# Antibody Fv design against the SurA PpiC domain

Target, the PpiC domain of the chaperone SurA from Hahella chejuensis: VEQSKVRHILVQQNELRDEIAAKKLIEEIYGKVQAGEDFAELAKAYSDDAVSAAAGGSLDWVNPGDMVPEFDQMMRETPVGAVSKPFQSTFGWHILQVQD

Starting Fv: VH: EVQLVQSGAEVKKPGASVKVSCKASGYTFTRHKMHWVRQAPGQGLEWIGGIMISEGFAYYRRKFQGRVTMTADTSTSTVYMELSSLRSEDTAVYYCARRGTGYYGSARGLEYWGQGTLVTVSS VL: DVQVTQSPSSLSASVGDRVTITCRSSQSLDQGYARSTISWYLHKPGKAPQLLIYDTSNRASGVPDRFSGSGSGTDFTLTISSLQPEDFATYYCLQINLFPPTFGQGTKVEIK

Backbone model:
């Protein structure tokens, strides 16, 4: 059984942030990651996924079928060590990094 | 074969702490999270919290936040749950549990369970 | 927090009866970045809970085919097509995808 070790940052719509604003924010966060800012600190500061945010965005080791299709597809397409481009799920906008 | 073996029953007074162990075997310990679940007499099952073992990161149901600590010792493949400031309503059987692994699009439930540890809190 | 409510809280049945237990969540389980799943457990006094159904409808290893699960969104069902003597127990559903993981309150199935 193949597992992936993954971390992510989620930006959701809420009362203060519509979908356009959420997309802008995740794109800004992506730009910060590409500029060398620490993924884990960005997750703690910005991610709306509260449990993983406190863990630097970590979802730990992920089994096949644990994630929604959009996330799972991006996880499989992203090379180990790389950070994905922003992508959308029904939950909001994400970037992810496959750590192993 | 996955096995989860828990420490023995405990009797405690209100205000004390209890530390329950769960020794895992039959799989790569750091590749899986561990969950803790309890059942008080006459009550249903209640999830307490979990630990991401490779990250050393634990997360808890809000009602237990501040009273529970979950840790892991990778050298002995053992997870610990410590519950402090015990009250009579903490009397329960405590279980460790791990999710199963699936193939292609299959998310597994809590497939593997320890035998349970009875904690009795009485004055 | 997500509330998960089972119905009925208890029932009396005879060997051979068809038994249906429902599990309703206060929020749809079809949302989120992780797959929402309902799993079903059998629990007898003095024993650890036993996984029966995972991912809404998949039987766990060694579970007889008289157990089946279905549902989506907020409404989920466990069916026992022909109740056997060993099936008298308390049954729980669990959602684990939306934080925090939440069990239903349980359904006790007793001998009539």
């Amino acid at each position: 059984v193949e597992q992936s070790k993954v971390r992510h940052i989620l930006v959701q719509q809420n009362e203060l942030r519509d979908e356009i604003a959420a997309k802008k924010l995740i794109e800004e966060i992506y730009g910060k990651v590409q500029a060398g800012e620490d993924f884990a600190e960005l997750a703690k500061a910005y991610s709306d996924d509260a449990v993983s945010a406190a863990a630097g965005g970590s979802l730990d080791w992920v089994n096949p079928g644990d994630m929604v299709p959009e996330f799972d597809q991006m996880m499989r397409e992203t090379p180990v060590g790389a950070v994905s481009k922003p992508f959308q799920s029904t939950f909001g906008w994400h970037i992810l990094q496959v750590q192993d | 074969e996955v096995q989860l073996v828990q420490s023995g029953a405990e009797v405690k007074k209100p205000g004390a702490s209890v530390k329950v162990s769960c020794k895992a075997s039959g799989y790569t310990f750091t590749r899986h999270k561990m969950h803790w679940v309890r059942q008080a007499p006459g009550q249903g099952l209640e999830w307490i919290g979990g630990i991401m073992i490779s990250e050393g990161f634990a997360y808890y149901r809000r009602k237990f936040q501040g009273r529970v600590t979950m840790t892991a010792d990778t050298s002995t493949s053992t997870v610990y749950m410590e519950l402090s400031s015990l009250r009579s309503e903490d009397t329960a059987v405590y279980y460790c549990a791990r999710r199963g692994t699936g193939y292609y699009g299959s998310a597994r439930g809590l497939e593997y369970w320890g035998q349970g540890t009875l904690v009795t809190v009485s004055s | 927090d997500v509330q998960v409510t089972q119905s009925p809280s208890s029932l009396s049945a005879s060997v051979g009866d068809r038994v249906t237990i429902t599990c309703r969540s206060s929020q749809s389980l079809d949302q989120g970045y992780a797959r929402s799943t309902i799993s079903w457990y059998l629990h007898k006094p003095g024993k650890a809970p036993q996984l029966l159904i995972y991912d809404t409808s998949n039987r766990a290893s060694g579970v007889p085919d008289r157990f089946s699960g279905s549902g989506s969104g907020t409404d989920f069902t466990l069916t026992i097509s022909s109740l056997q003597p060993e099936d008298f127990a308390t049954y729980y559903c669990l959602q684990i995808n939306l934080f925090p993981p939440t069990f239903g309150q349980g359904t006790k199935v007793e001998i009539k």

The heavy chain meets the target around Q3, K5, V51 to A55 and S58 to W61. The light chain meets target H8, D49, V51, L59, G65 to V68, F91 and H94. Numbering is sequential along each chain. All structures and binding effects here are computed, not measured. Each trial modifies the current lead, initially the starting Fv.

## Trial 1

The heavy-chain swaps are K33I, S54Y, Y104V and S106M. K33 hydrogen-bonds to target L59's backbone and S54 to target D60; the other two graze target P64.

This variant should bind far less avidly than the current lead and is dropped. It has no reliable placement, possibly because both hydrogen-bonding side chains are replaced.

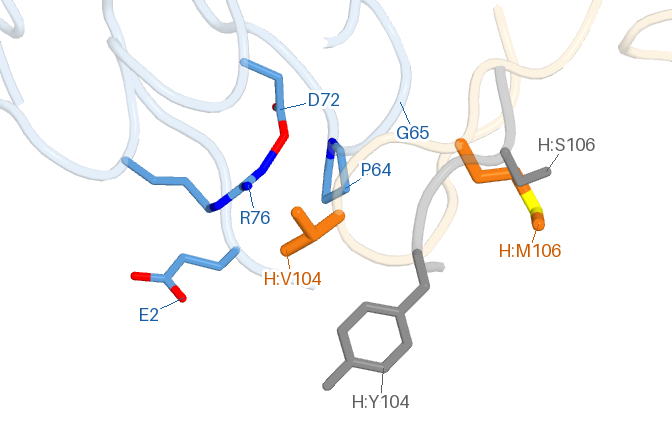
Heavy-chain Y104V and S106M overlaid on the earlier pose, old side chains gray and new orange, with target P64, G65 and R76 in blue. Each close-up shows one of several predicted models, with close polar atoms joined by dashes; the text follows the consensus of the predictions, so the two can differ.

## Trial 2

Heavy-chain H32Y, Y103M and S106E join light-chain A34Y. Y103 rests against target V1, while the others make only glancing contacts.

Binding probably improves, and this becomes the current lead. Light-chain Y34 lies against target M67, heavy-chain M103 leaves target V1, and heavy-chain R31 gains a hydrogen bond to target Q3. Either added contact could help, but no swap is isolated.

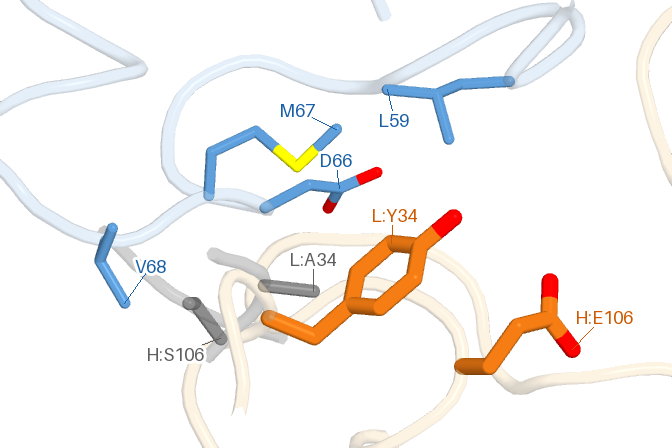
Light-chain A34Y and heavy-chain S106E with target D66, M67 and V68.

## Trial 3

Heavy-chain R31V, Y32S and M52K accompany light-chain F99I. R31 engages target Q3 and W61, Y32 skims target Q3 and N63, M52 meets target D60, and F99 meets target V51.

The predicted grip loosens sharply, so the current lead stays. No dependable complex emerges; valine may lack the reach and polarity that suit target Q3.

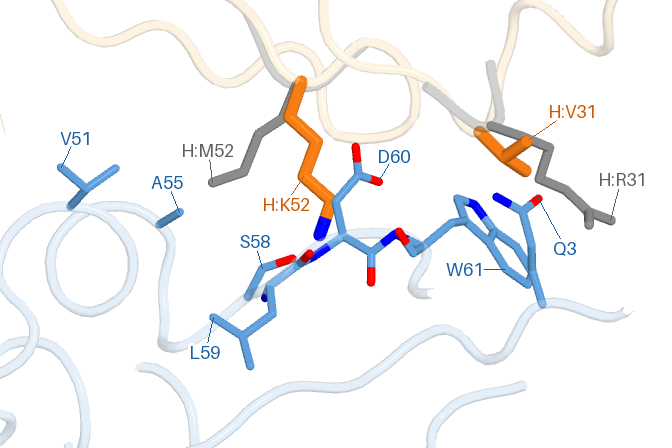
Heavy-chain R31V and M52K overlaid on the earlier pose, with target Q3, D60 and W61.

## Trial 4

Heavy-chain M103E comes with two reversions, heavy-chain E106S and light-chain Y34A. M103 brushes target P64 and G65, E106 has no lasting partner, and Y34 contacts target M67.

The set is predicted to help binding and becomes the current lead. Heavy-chain T101 gains a backbone hydrogen bond to target N63, and light-chain Y33 reaches target F71. Heavy-chain E103 holds no stable contact, so any benefit from it may be indirect. The reverted swaps appear dispensable.

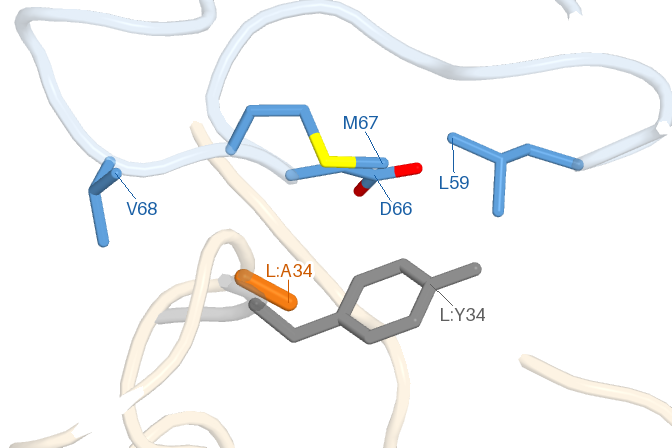
Light-chain Y34A with target D66, M67 and V68.

## Trial 5

The swaps are heavy-chain I53V and T101Y with light-chain Q31D and P101F. T101 contacts target V1 and N63; the others touch little or nothing.

The variant should bind much less avidly and is discarded. Its placement is uncertain, though tyrosine may be too bulky for the threonine's spot.

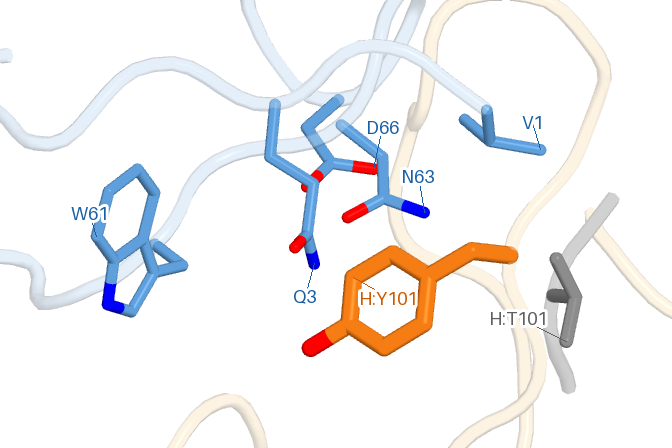
Heavy-chain T101Y overlaid on the earlier pose, with target V1 and N63.

## Trial 6

Heavy-chain R31W joins light-chain Q31G and Y33F. R31 hydrogen-bonds to target Q3, and Q31 grazes target T90. Y33 sits among target H8, L59, M67, F71, F91 and H94, hydrogen-bonding to target D49.

Binding probably deteriorates severely, and the current lead stands. The modelled complex is unreliable. Losing the tyrosine hydroxyl or the arginine's polar tip could be responsible.

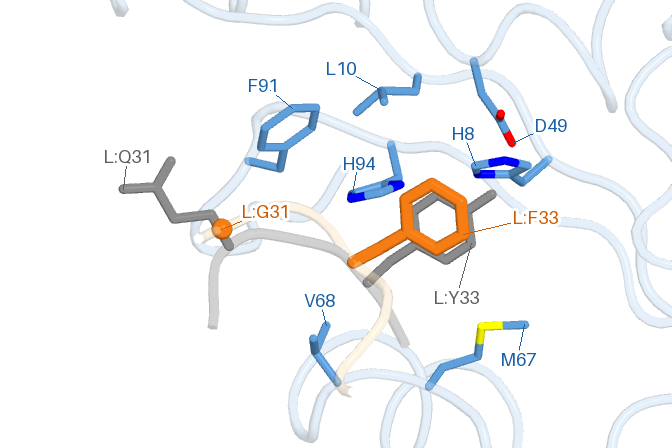
Light-chain Y33F and Q31G with target H8, D49 and F91.

## Trial 7

Heavy-chain M52F and T101G accompany light-chain I96G. M52 lies against target D60, T101 meets target V1 and N63, and I96 has no regular target partner.

The computed grip weakens greatly, and the swaps are dropped. No trustworthy arrangement results; the two glycines may leave their loops too flexible.

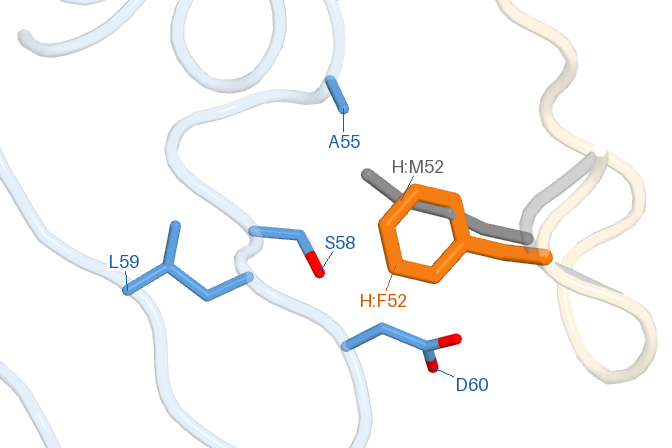
Heavy-chain M52F overlaid on the earlier pose, with target S58, L59 and D60.

## Trial 8

Heavy-chain I53H comes with light-chain Y33W and R35F. I53 skims target D60, Y33 fills the pocket by target D49, and R35 hydrogen-bonds to the target backbone from G65 to M67.

The set is predicted to hurt binding badly and is not kept. The binding mode is unresolved. Tryptophan may crowd the pocket, and phenylalanine cannot donate arginine's side-chain hydrogen bonds.

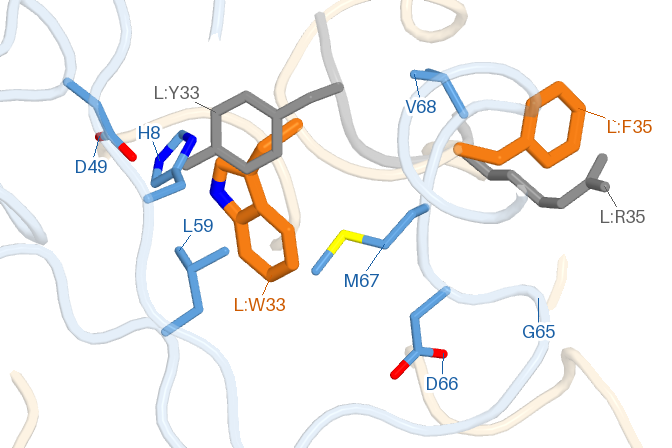
Light-chain Y33W and R35F with target D49, G65, D66 and M67.

## Trial 9

Heavy-chain S106Y joins light-chain G32Y and Y33L. S106 and G32 only brush target loops, while Y33 occupies its pocket.

This binder should bind less avidly, so the current lead remains. Light-chain L33 keeps the backbone hydrogen bond with target V68 but loses target D49, L59 and H94. Leucine plausibly fills the pocket only partly.

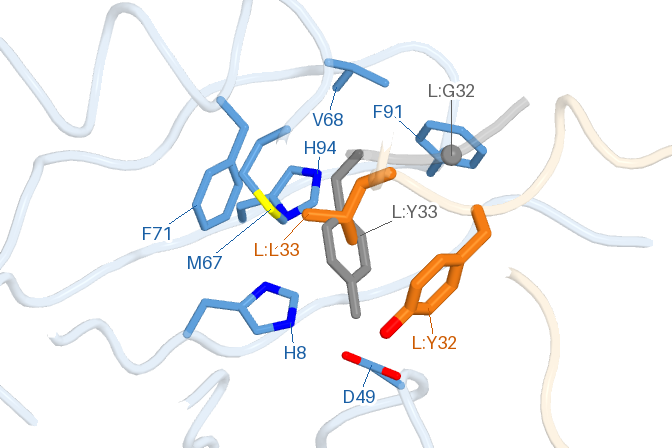
Light-chain Y33L and G32Y with target D49, V68 and F91.

## Trial 10

The lone swap is light-chain P100F. The proline, in CDR-L3, makes no persistent target contact.

Binding probably improves, making this the current lead. F100 settles against target V51, likely burying more nonpolar surface. Elsewhere, heavy-chain K33 hydrogen-bonds to target L59's backbone, and light-chain A34 and R35 gain packing with target M67 and V68 respectively. Heavy-chain R99 and T101 lose contacts with target N63.

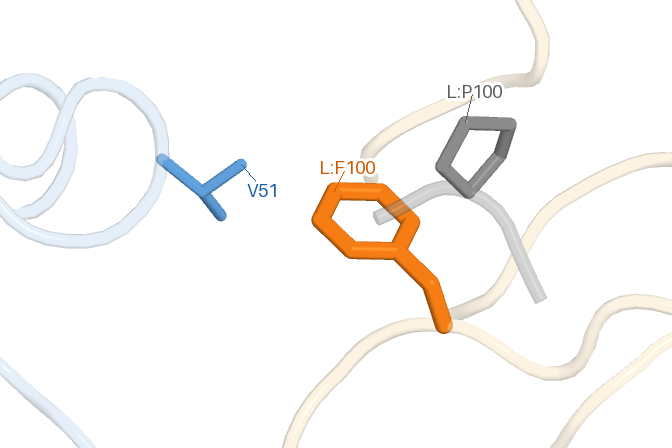
Light-chain P100F with target V51, the earlier binder overlaid on the variant's pose.

## Trial 11

Heavy-chain R31K, M52F and Y104D accompany light-chain F99L. R31 contacts target Q3 and W61, M52 target D60, Y104 target R76, and F99 target V51 and L59.

The predicted grip stays about the same, and the current lead is retained. Heavy-chain K31 keeps its packing but loses a hydrogen bond, while F52 spreads across target S58 to D60. Heavy-chain D104 releases target R76, and light-chain L99 keeps only target V51. Gains and losses may cancel.

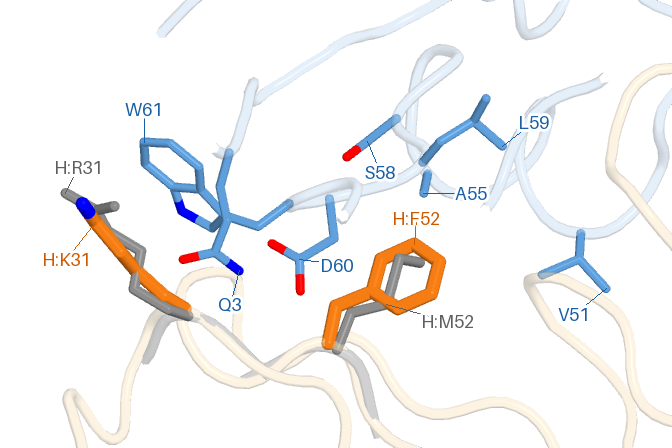
Heavy-chain M52F and R31K with target Q3, S58, D60 and W61.

## Trial 12

The swaps are heavy-chain F57P and Y104N with light-chain G32E and Y33F. F57 covers target A54 and A55, and Y104 meets target R76. G32 and Y33 hydrogen-bond to target T90 and D49 respectively.

The set is expected to hurt binding greatly and is dropped. Light-chain F33 stays in the pocket, but both those hydrogen bonds vanish, as does the packing against target A54 and R76. These losses probably add up.

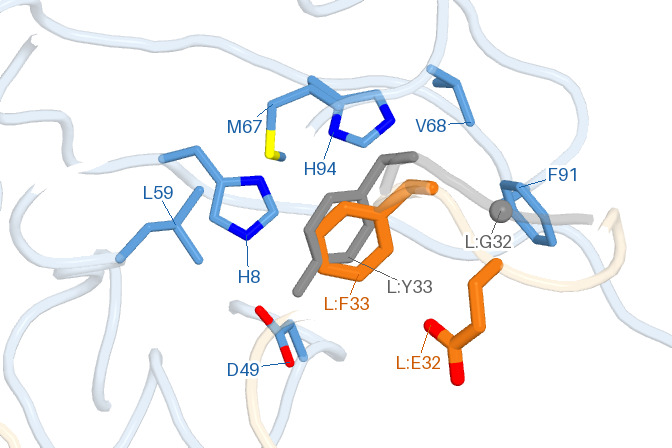
Light-chain Y33F and G32E with target D49, V68 and F91.

## Trial 13

Heavy-chain M52F, G102N and E103Y join light-chain Q31D. M52 contacts target D60, G102 and E103 graze the area around target P64, and Q31 skims target T90 and F91.

The variant should bind far less avidly and is set aside. Heavy-chain F52 adds target S58, but light-chain R35 loses packing with target M67 and V68. The contacts hardly explain so large a drop; replacing glycine may distort CDR-H3.

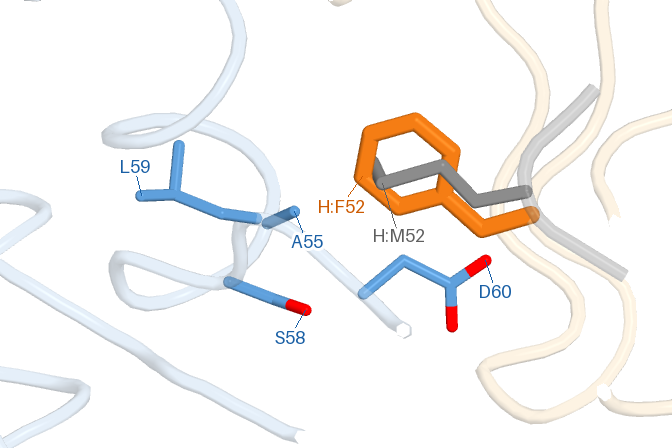
Heavy-chain M52F with target S58 and D60.

## Trial 14

Heavy-chain R31S and E103L accompany light-chain F100L. R31 engages target Q3 and W61, E103 brushes target P64 and G65, and F100 contacts target V51.

Binding probably deteriorates steeply, and the current lead holds. Heavy-chain S31 retains only the backbone hydrogen bond to target Q3, and light-chain L100 loses target V51. Both side chains may be too short. Light-chain R35 again loses packing.

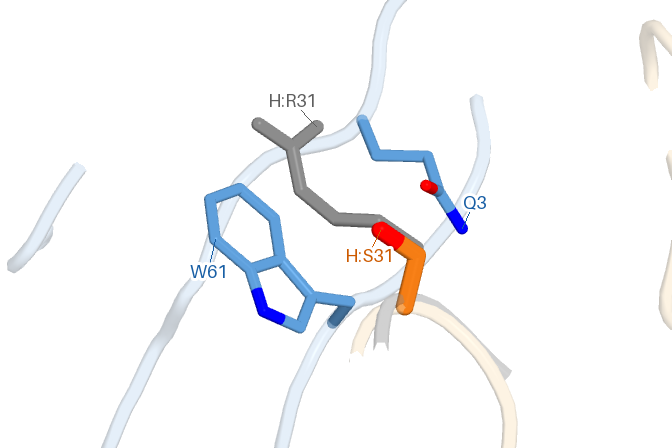
Heavy-chain R31S with target Q3 and W61.

## Trial 15

The lone swap is heavy-chain Y32R. The tyrosine lightly touches target Q3 and N63.

The modelled grip is essentially unchanged, so the current lead stays. R32 hydrogen-bonds to target N63, a gain perhaps offset by the cost of desolvating arginine.

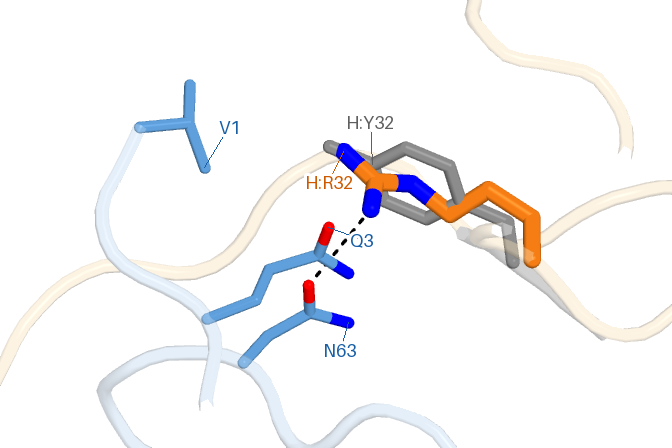
Heavy-chain Y32R with target V1, Q3 and N63.

## What the target wants

The best design comes from trial 10 and carries heavy-chain H32Y and Y103E with light-chain P100F. It is predicted to bind far better than the start.

Final Fv: VH: EVQLVQSGAEVKKPGASVKVSCKASGYTFTRYKMHWVRQAPGQGLEWIGGIMISEGFAYYRRKFQGRVTMTADTSTSTVYMELSSLRSEDTAVYYCARRGTGEYGSARGLEYWGQGTLVTVSS VL: DVQVTQSPSSLSASVGDRVTITCRSSQSLDQGYARSTISWYLHKPGKAPQLLIYDTSNRASGVPDRFSGSGSGTDFTLTISSLQPEDFATYYCLQINLFFPTFGQGTKVEIK

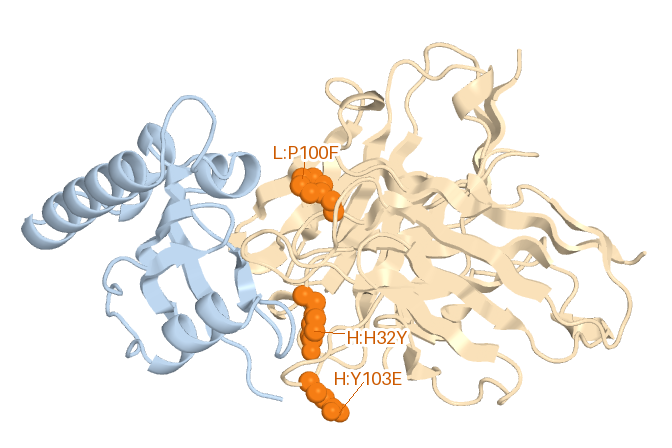
The final complex, target pale blue and binder pale orange, with side chains that differ from the start as orange spheres.

On the light chain, the predictions favor tyrosine at 33, filling the pocket and hydrogen-bonding to target D49, arginine at 35 along the target's G65 to V68 loop, and phenylalanine at 100 against target V51. On the heavy chain, they favor a long, basic residue at 31 beside target Q3 and W61, and keeping the hydrogen bonds of K33 and S54. Heavy-chain 32 accepts tyrosine or arginine, and 52 can accommodate phenylalanine.

The predictions argue against replacing light-chain Y33, shortening heavy-chain R31, or disturbing heavy-chain T101 and G102. Only light-chain P100F and heavy-chain Y32R are tested alone, so the other preferences are inferred from grouped swaps.